Mutating an antibody Fv against an LprI N-terminal domain-containing protein

The target is the lysozyme inhibitor LprI N-terminal domain-containing protein of Hypericibacter adhaerens: MLAAVLAGATFARAEAGSSERDQQYAAWRDTYYGANVIEYCGLVSEEVKDGFRRKVRFLRAWSELPPAIEWRIRVWAAVRADYQYLDHSLGGHRIWCESDGLTAVRSFLAFRERELAKEAGE

The starting Fv, numbered sequentially along each chain (H: heavy, L: light; target residues unprefixed), is: VH: EVQLVESGGGVVQPGGSLRLSCAASGFTLSGQYMHWVRQAPGKGLEWVSVILALGSYKYYADSVKGRFSISRDDSKNSLYLQMNSLRTEDTALYYCAKDTRWGIDSNDRFLFAIDVWGQGTTVTVSS VL: QSVLTQPPSASGTPGQRVTISCSGSSSNFGSPYINWYQQLPGTAPKLLIYSNNKRPSGVPDRFSGSKSGTSASLAISGLQSEDEADYYCAAYENGVFPVFGGGTKLTVL

Modelled complex:
């Protein structure tokens, strides 16, 4: 309750400082990058997709970006994932999928579980 | 002996269509980011489109979005640009171009550059 | 959406040093790296400088690049008549979208 109220009030204000804006952009980038890595690594599941959709809804409420800026972030995330997929020569893609891929899976599943727990305790 | 050779240019009326082709030789197209860049007569360079290495992601300049479609066929070592609903302002020399993909720096900034250009194919849209 | 501004023309005499400026900034998500292209009359562009100050194989060391903040510069020392060309600076928007400056026509007097 307290953390959610402080976060909502802080992030509801437009024209946040550069440090807060950097945090908002990073959250969007990590979310879209993680989604792309999951796709490239074949780690998609219905639960992971649900976690991703829930995370994007949260980000829009917390840090609404102009559509053009969100699109730029999605492009960057796609390019980074595509580059990393192609750049992994030693051990193929396995090391990358076991690091960035599993990190993204855990993040989306944990977010989903927290939201489901909230809904059930309502 | 790295080369890109464009073809398929010509003269068309407004509303017409053309399909440009680009044959790559001296390197494997697979794994490369490929661009179309155009240059109107007497004007500067204008980026048109890019296709990423896996072909899943394609991006377009706002001026051509919805009218142009980039594609690749790695088995033929070839890049394509389908141009529909052509307008007089699309008149230009169209270059096929290869991106380097040299790296990502320690701050996650891309170290990209276009390192190979074709000679271009001319598209003229006039009544 | 970034705009890269170049002077429309520059000139020099053989043996001189000439600089061509490129000013402006990429977006917050653009690459901070400036590339330079040379376009000789009637030919395709050629990569001249990448990553602000690096030369591809085959480009003479009399071509050099620099960048400070939102300003970049191409320098040509020991100017030669064959350097008469159009020069374009470029940056990437959103990591993969090249944005070109308007170009500078260099005349060698």
């Amino acid at each position: 309750m307290l953390a959610a109220v402080l976060a909502g009030a802080t992030f509801a204000r437009a024209e946040a400082g550069s440090s807060e804006r950097d945090q908002q952009y990073a959250a969007w980038r990590d979310t879209y990058y993680g989604a792309n890595v999951i796709e490239y690594c074949g780690l998609v599941s219905e639960e992971v997709k649900d976690g991703f959709r829930r995370k994007v809804r949260f980000l829009r409420a917390w840090s609404e970006l102009p559509p053009a800026i969100e699109w730029r972030i999605r492009v960057w995330a796609a390019v980074r994932a595509d580059y990393q997929y192609l750049d992994h020569s030693l051990g193929g893609h396995r090391i990358w999928c076991e690091s960035d891929g599993l990190t993204a899976v855990r993040s989306f599943l944990a977010f989903r579980e927290r939201e489901l727990a909230k809904e059930a305790g309502e | 002996e790295v080369q890109l050779v464009e073809s398929g240019g010509g003269v068309v009326q407004p509303g017409g269509s053309l399909r440009l082709s680009c044959a790559a030789s001296g390197f494997t197209l697979s794994g490369q980011y490929m661009h179309w860049v155009r240059q109107a007569p007497g004007k500067g360079l204008e980026w048109v489109s890019v296709i990423l290495a896996l072909g899943s992601y394609k991006y377009y300049a706002d001026s051509v979005k919805g009218r142009f479609s980039i594609s690749r066929d790695d088995s033929k070592n070839s890049l394509y640009l389908q141009m529909n609903s052509l307008r007089t302002e699309d008149t230009a020399l169209y270059y096929c171009a290869k991106d380097t993909r040299w790296g990502i720096d320690s701050n996650d900034r891309f170290l990209f550059a276009i390192d190979v250009w074709g000679q271009g194919t001319t598209v003229t849209v006039s009544s | 959406q970034s705009v890269l501004t170049q002077p429309p023309s520059a000139s020099g005499t053989p043996g001189q040093r000439v600089t061509i400026s490129c000013s402006g900034s990429s977006s917050n998500f653009g690459s901070p790296y400036i590339n330079w292209y040379q376009q000789l009359p009637g030919t395709a562009p050629k990569l001249l400088i990448y990553s602000n100050n690096k030369r591809p194989s085959g480009v003479p060391d009399r071509f050099s690049g620099s960048k400070s903040g939102t300003s970049a510069s191409l320098a040509i020392s020991g100017l030669q008549s064959e350097d008469e060309a159009d020069y374009y600076c470029a940056a990437y928007e959103n990591g993969v979208f090249p944005v070109f400056g308007g170009g500078t026509k260099l005349t060698v007097l």

All structures and binding effects here are computed, not measured.

1. In complex with the target, the H:I104->P/H:F110->Y variant is predicted to lower affinity. Both positions are in CDR-H3, where H:I104 rests against Y83 and H:F110 against W76, V79 and R80. The variant cannot be placed reliably, so its contacts are unknown. Proline may constrain the loop, or the added hydroxyl may fit poorly near V79. The starting design remains the current lead.

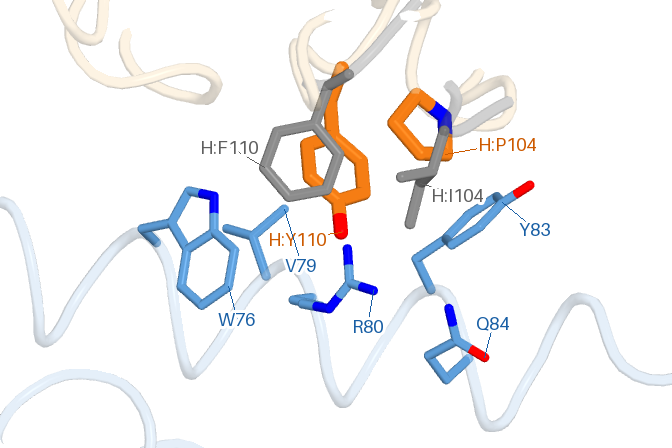
H:I104->P and H:F110->Y near target W76, V79, R80 and Y83, with old side chains gray, new ones orange and target residues blue. Throughout, dashed lines are the polar contacts of just the one model drawn; the text follows the consensus of the predictions, so the two can differ.

2. Probably, H:Y59->F/L:F29->L leaves the Fv binding about as tightly, by prediction. In CDR-H2, H:F59 keeps the tyrosine's contact with V75, suggesting that the hydroxyl is dispensable. In CDR-L1, the smaller L:L29 holds on to I73 but gives up Y25. Neither mutation is kept.

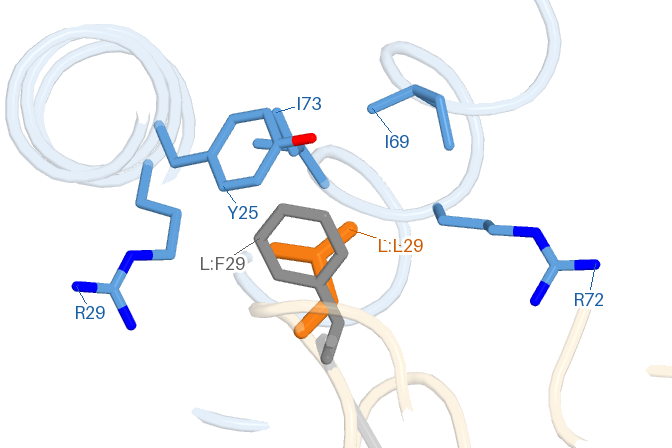
L:F29->L near target Y25, R72 and I73.

3. Following H:Y59->Q/L:N94->D, the complex is predicted to be less stable. In the current lead, H:Y59 covers V75 and L:N94, in CDR-L3, lies against R72. Aspartate might seem a natural partner for that arginine, but no dependable placement emerges to show a pairing. Since phenylalanine is tolerated at H:59, losing the ring beside a hydrophobic valine is one plausible cost. The pair is dropped.

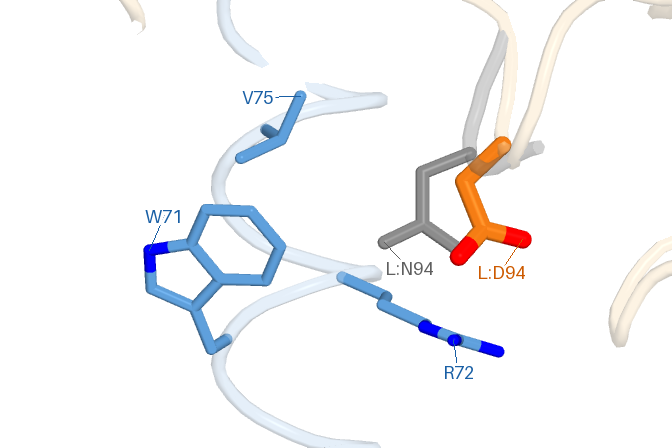
L:N94->D near target W71, R72 and V75.

4. The round with H:G103->I/H:F110->Y gives a large predicted loss of affinity. H:G103 only grazes Y83, and a branched side chain there could crowd CDR-H3 or forbid a backbone shape that glycine allows. The binding geometry is again unresolved. Both variants containing H:Y110 fare worse, though neither tests it alone. The current lead stands.

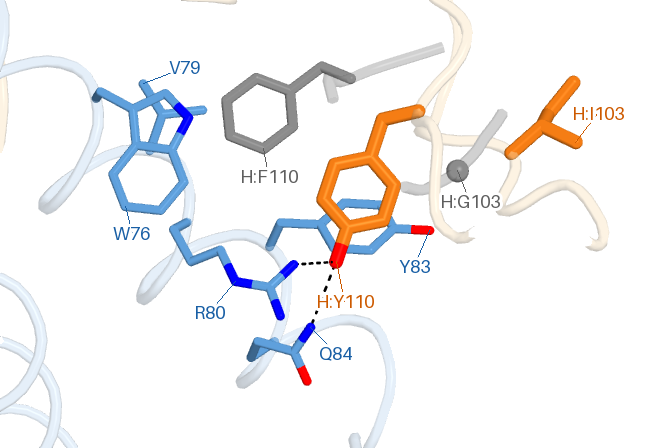
H:G103->I and H:F110->Y near target W76, V79, R80 and Y83.

5. With H:Y33->N/L:S27->E, the Fv is expected to bind more tightly. In CDR-H1, H:Y33 lies against D82 and hydrogen-bonds to it, whereas H:N33 hardly reaches it. In CDR-L1, L:S27 brushes R72, and L:E27 finds no lasting partner. The Fv resettles: H:L54 now contacts D82 and hydrogen-bonds to it through its backbone, and L:F29 meets R72, while H:A53 leaves L86 and H:Y57 leaves Y40. The shorter H:33 side chain may let CDR-H2 take over at D82, although the two mutations cannot be separated. This variant becomes the current lead.

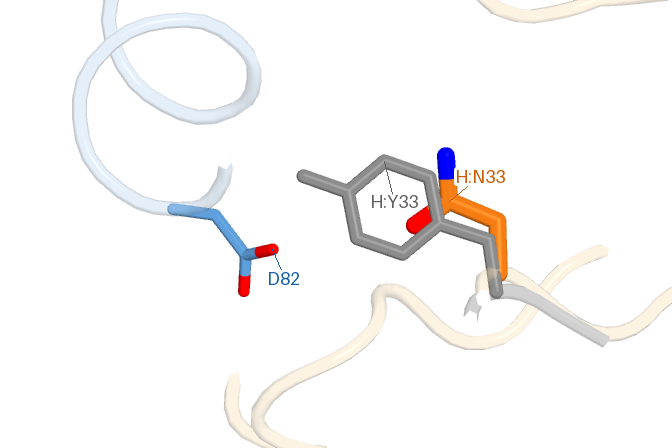
H:Y33->N beside target D82, with the old Fv overlaid on the new pose.

6. After H:G31->Y/H:R101->L, the modelled complex is less stable. H:Y31, in CDR-H1, makes a contact with L86, which glycine only skims. In CDR-H3, however, H:R101 touches Y83 and L86 and hydrogen-bonds to the Y83 backbone, and leucine retains only the Y83 side contact. The Fv moves, losing the H:L54 backbone bond to D82. Added hydrophobic contact apparently does not repay the lost hydrogen bonds, and the pair is discarded.

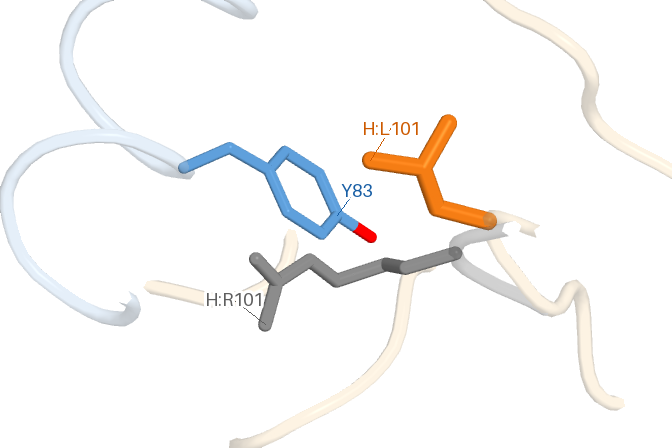
H:R101->L beside target Y83, with the old Fv overlaid on the new pose.

7. The L:S26->Y/L:F29->W variant is predicted to be roughly neutral for affinity. Neither residue at L:26 engages the target consistently. L:W29 keeps R72 and I73 and exchanges I69 for Y25, while H:F110 loses W76. Together with round 2, this suggests that L:29 accepts hydrophobic side chains of quite different sizes. The current lead is unchanged.

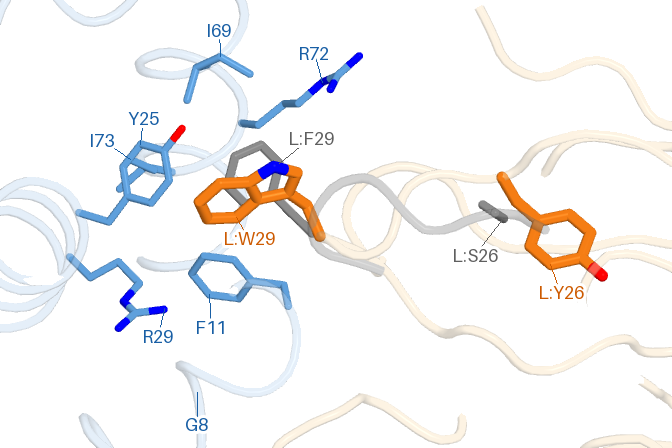
L:S26->Y and L:F29->W near target Y25, I69, R72 and I73.

8. The prediction is that H:Y57->H/H:R109->E leaves the Fv binding much more tightly. In CDR-H2, histidine preserves the tyrosine's hydrogen bond to N36 and its contact with A78. In CDR-H3, H:R109 has no regular partner, but H:E109 forms a salt bridge with R29. As the Fv repositions, H:R101 trades its Y83 backbone bond and L86 contact for a salt bridge with D87, H:L52 moves from D82 to A78, and H:A53 reaches Y83. The two salt bridges are a likely explanation, though the histidine may contribute too. Both mutations enter the current lead.

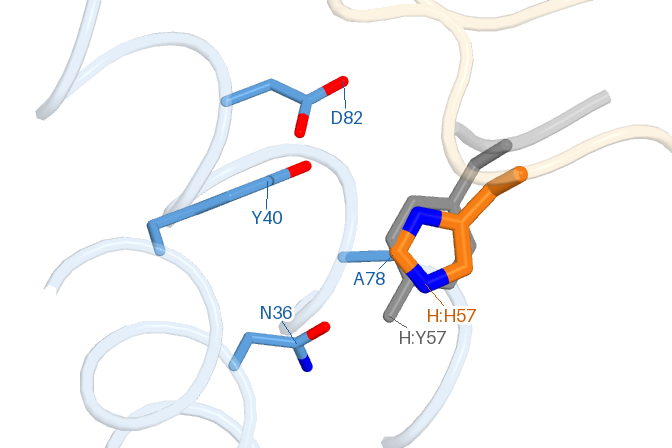
H:Y57->H near target N36, Y40, A78 and D82.

9. Following H:D108->Y/L:N94->G, the computed stability of the complex drops sharply. H:D108, in CDR-H3, sits against W76 and hydrogen-bonds to it through its backbone, while the bulkier tyrosine contacts F11 instead. L:G94 has no side chain to lay against R72. Although L:E93 gains a salt bridge to R72, hydrogen bonds vanish from H:A53 to D82, H:H57 to N36 and H:N107 to R29. That widespread loss probably outweighs the gain, and the variant is set aside.

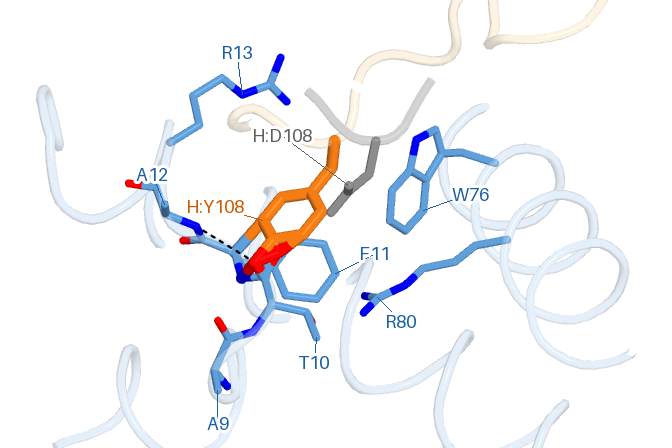
H:D108->Y near target F11, W76 and R80.

10. The H:L52->P/H:R101->K variant is strongly affinity-reducing in prediction. H:L52 covers the small hydrophobic pair A78 and V79, and H:R101 spans Y83 and D87. The variant yields no trustworthy arrangement. Proline could distort CDR-H2, and lysine keeps the charge but lacks arginine's flat, multiply hydrogen-bonding tip. Neither is carried forward.

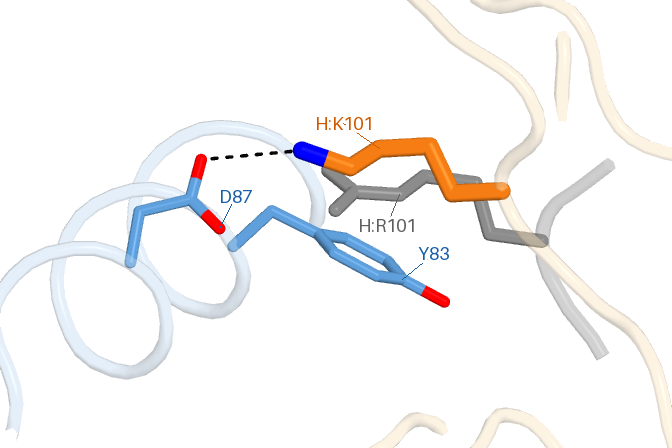
H:R101->K near target Y83 and D87.

11. Probably, H:N33->V/H:A53->H leaves the Fv binding far less tightly in the model. H:V33 loses the asparagine's faint touch on Y83. H:H53 keeps the backbone bond to D82 but lies against D82 and L86 rather than Y83. Elsewhere, H:S56 parts from Y40, H:H57 from N36 and H:R101 from D87. A larger residue at H:53 may displace its neighbors, so extra local contact need not help. The current lead stays.

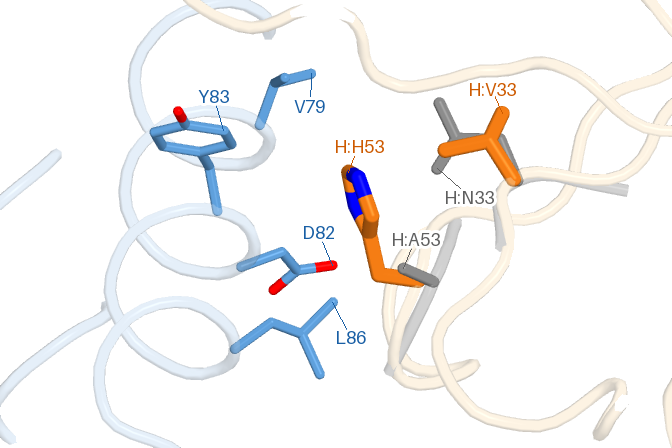
H:N33->V and H:A53->H near target V79, D82, Y83 and L86.

12. After H:D108->V/H:F110->S, the complex is expected to be much less stable. Valine preserves both interactions with W76, but serine abandons the phenylalanine's contacts with V79, R80 and Y83. The Fv settles differently, and both H:N107 and H:E109 release R29. A small polar residue presumably cannot cover the patch that the ring does, though the valine may share the blame. Both are rejected.

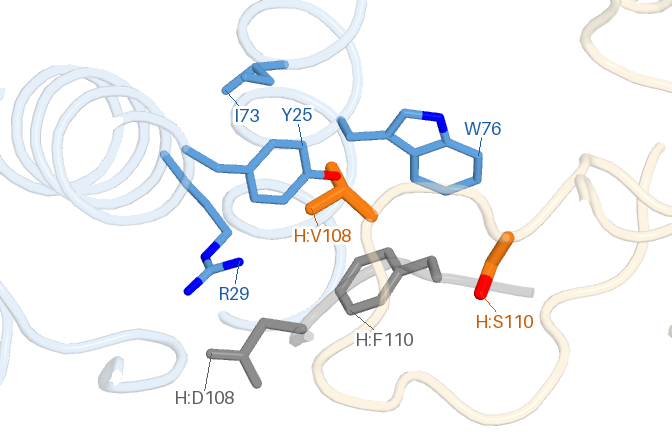
H:D108->V and H:F110->S near target R29 and W76, with the old Fv overlaid on the new pose.

13. For H:R101->K/L:N94->W, the predicted effect is a large fall in affinity. H:K101 holds neither Y83 nor D87, and L:W94 contacts R72 just as asparagine does. H:A53 and H:F110 also lose Y83, and H:N107 loses its bond to R29, despite small gains at Y40 and V75. Positive charge alone seems insufficient at H:101. The current lead is retained.

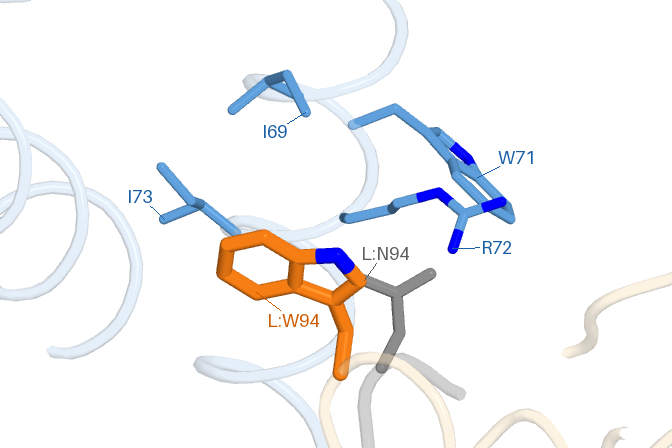
L:N94->W near target I69, W71, R72 and I73.

14. H:D108->V/L:F97->W is computed to leave the Fv binding far more weakly. This time H:V108 loses W76 and only brushes R29. In CDR-L3, L:W97 keeps V75 but loses the phenylalanine's contact with W71. The Fv reorients, bringing H:F110 to W76 but breaking the H:A53 bond to D82 and the H:E109 salt bridge. That bridge disappears in both H:V108 variants, hinting that aspartate helps position the loop. The pair is not kept.

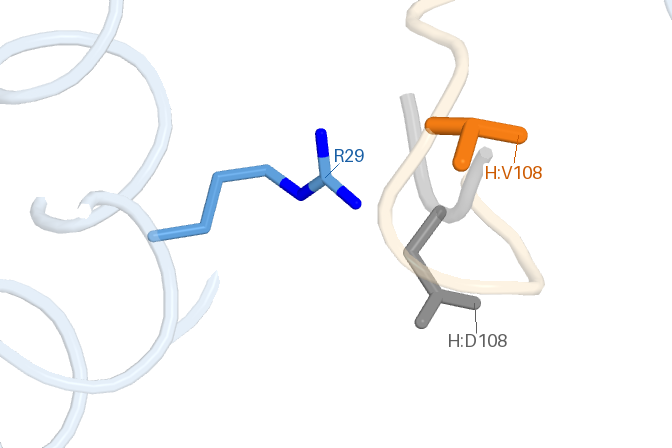
H:D108->V near target R29, with the old Fv overlaid on the new pose.

The best design is the round 8 variant, carrying H:Y33->N/H:Y57->H/H:R109->E/L:S27->E. It is predicted to bind much more tightly than the start, with moderate confidence in its interface.

Final sequence: VH: EVQLVESGGGVVQPGGSLRLSCAASGFTLSGQNMHWVRQAPGKGLEWVSVILALGSHKYYADSVKGRFSISRDDSKNSLYLQMNSLRTEDTALYYCAKDTRWGIDSNDEFLFAIDVWGQGTTVTVSS VL: QSVLTQPPSASGTPGQRVTISCSGSSENFGSPYINWYQQLPGTAPKLLIYSNNKRPSGVPDRFSGSKSGTSASLAISGLQSEDEADYYCAAYENGVFPVFGGGTKLTVL

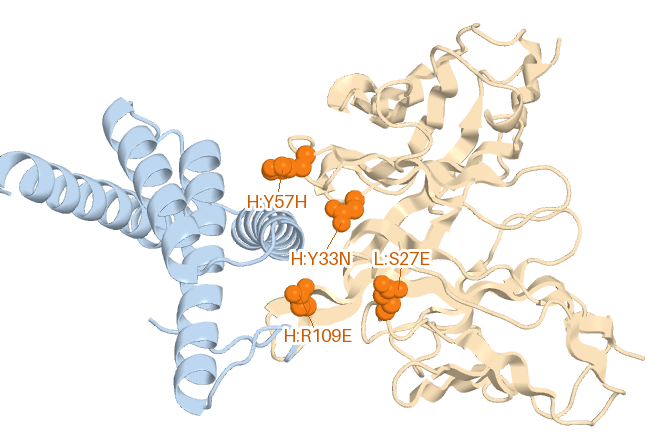
The whole final complex, with the target pale blue, the Fv pale orange and side chains that differ from the start as orange spheres.

The predictions favor hydrophobic coverage of the target's helical surface, with matched charges around it. H:L52 covers A78 and V79, the rings of H:F110 and H:F112 share V79 and Y83, and H:Y59 and L:F97 cover W71 and V75. H:L54 lies among Y40, Y85 and L86. The favored polar partners are glutamate at H:109 for R29, arginine at H:101 for D87, aspartate at H:108 beside W76, and a hydrogen-bonding ring at H:57 for N36. D82 is met by the CDR-H2 backbone, with small residues at H:33 and H:53.

Because mutations come in pairs, individual preferences remain inferences. Phenylalanine at H:59 and other hydrophobic residues at L:29 appear tolerated. The predictions disfavor variants that replace H:R101, H:D108, H:F110 or L:N94, put proline at H:52 or H:104, or add bulk at H:53, H:103 or L:97.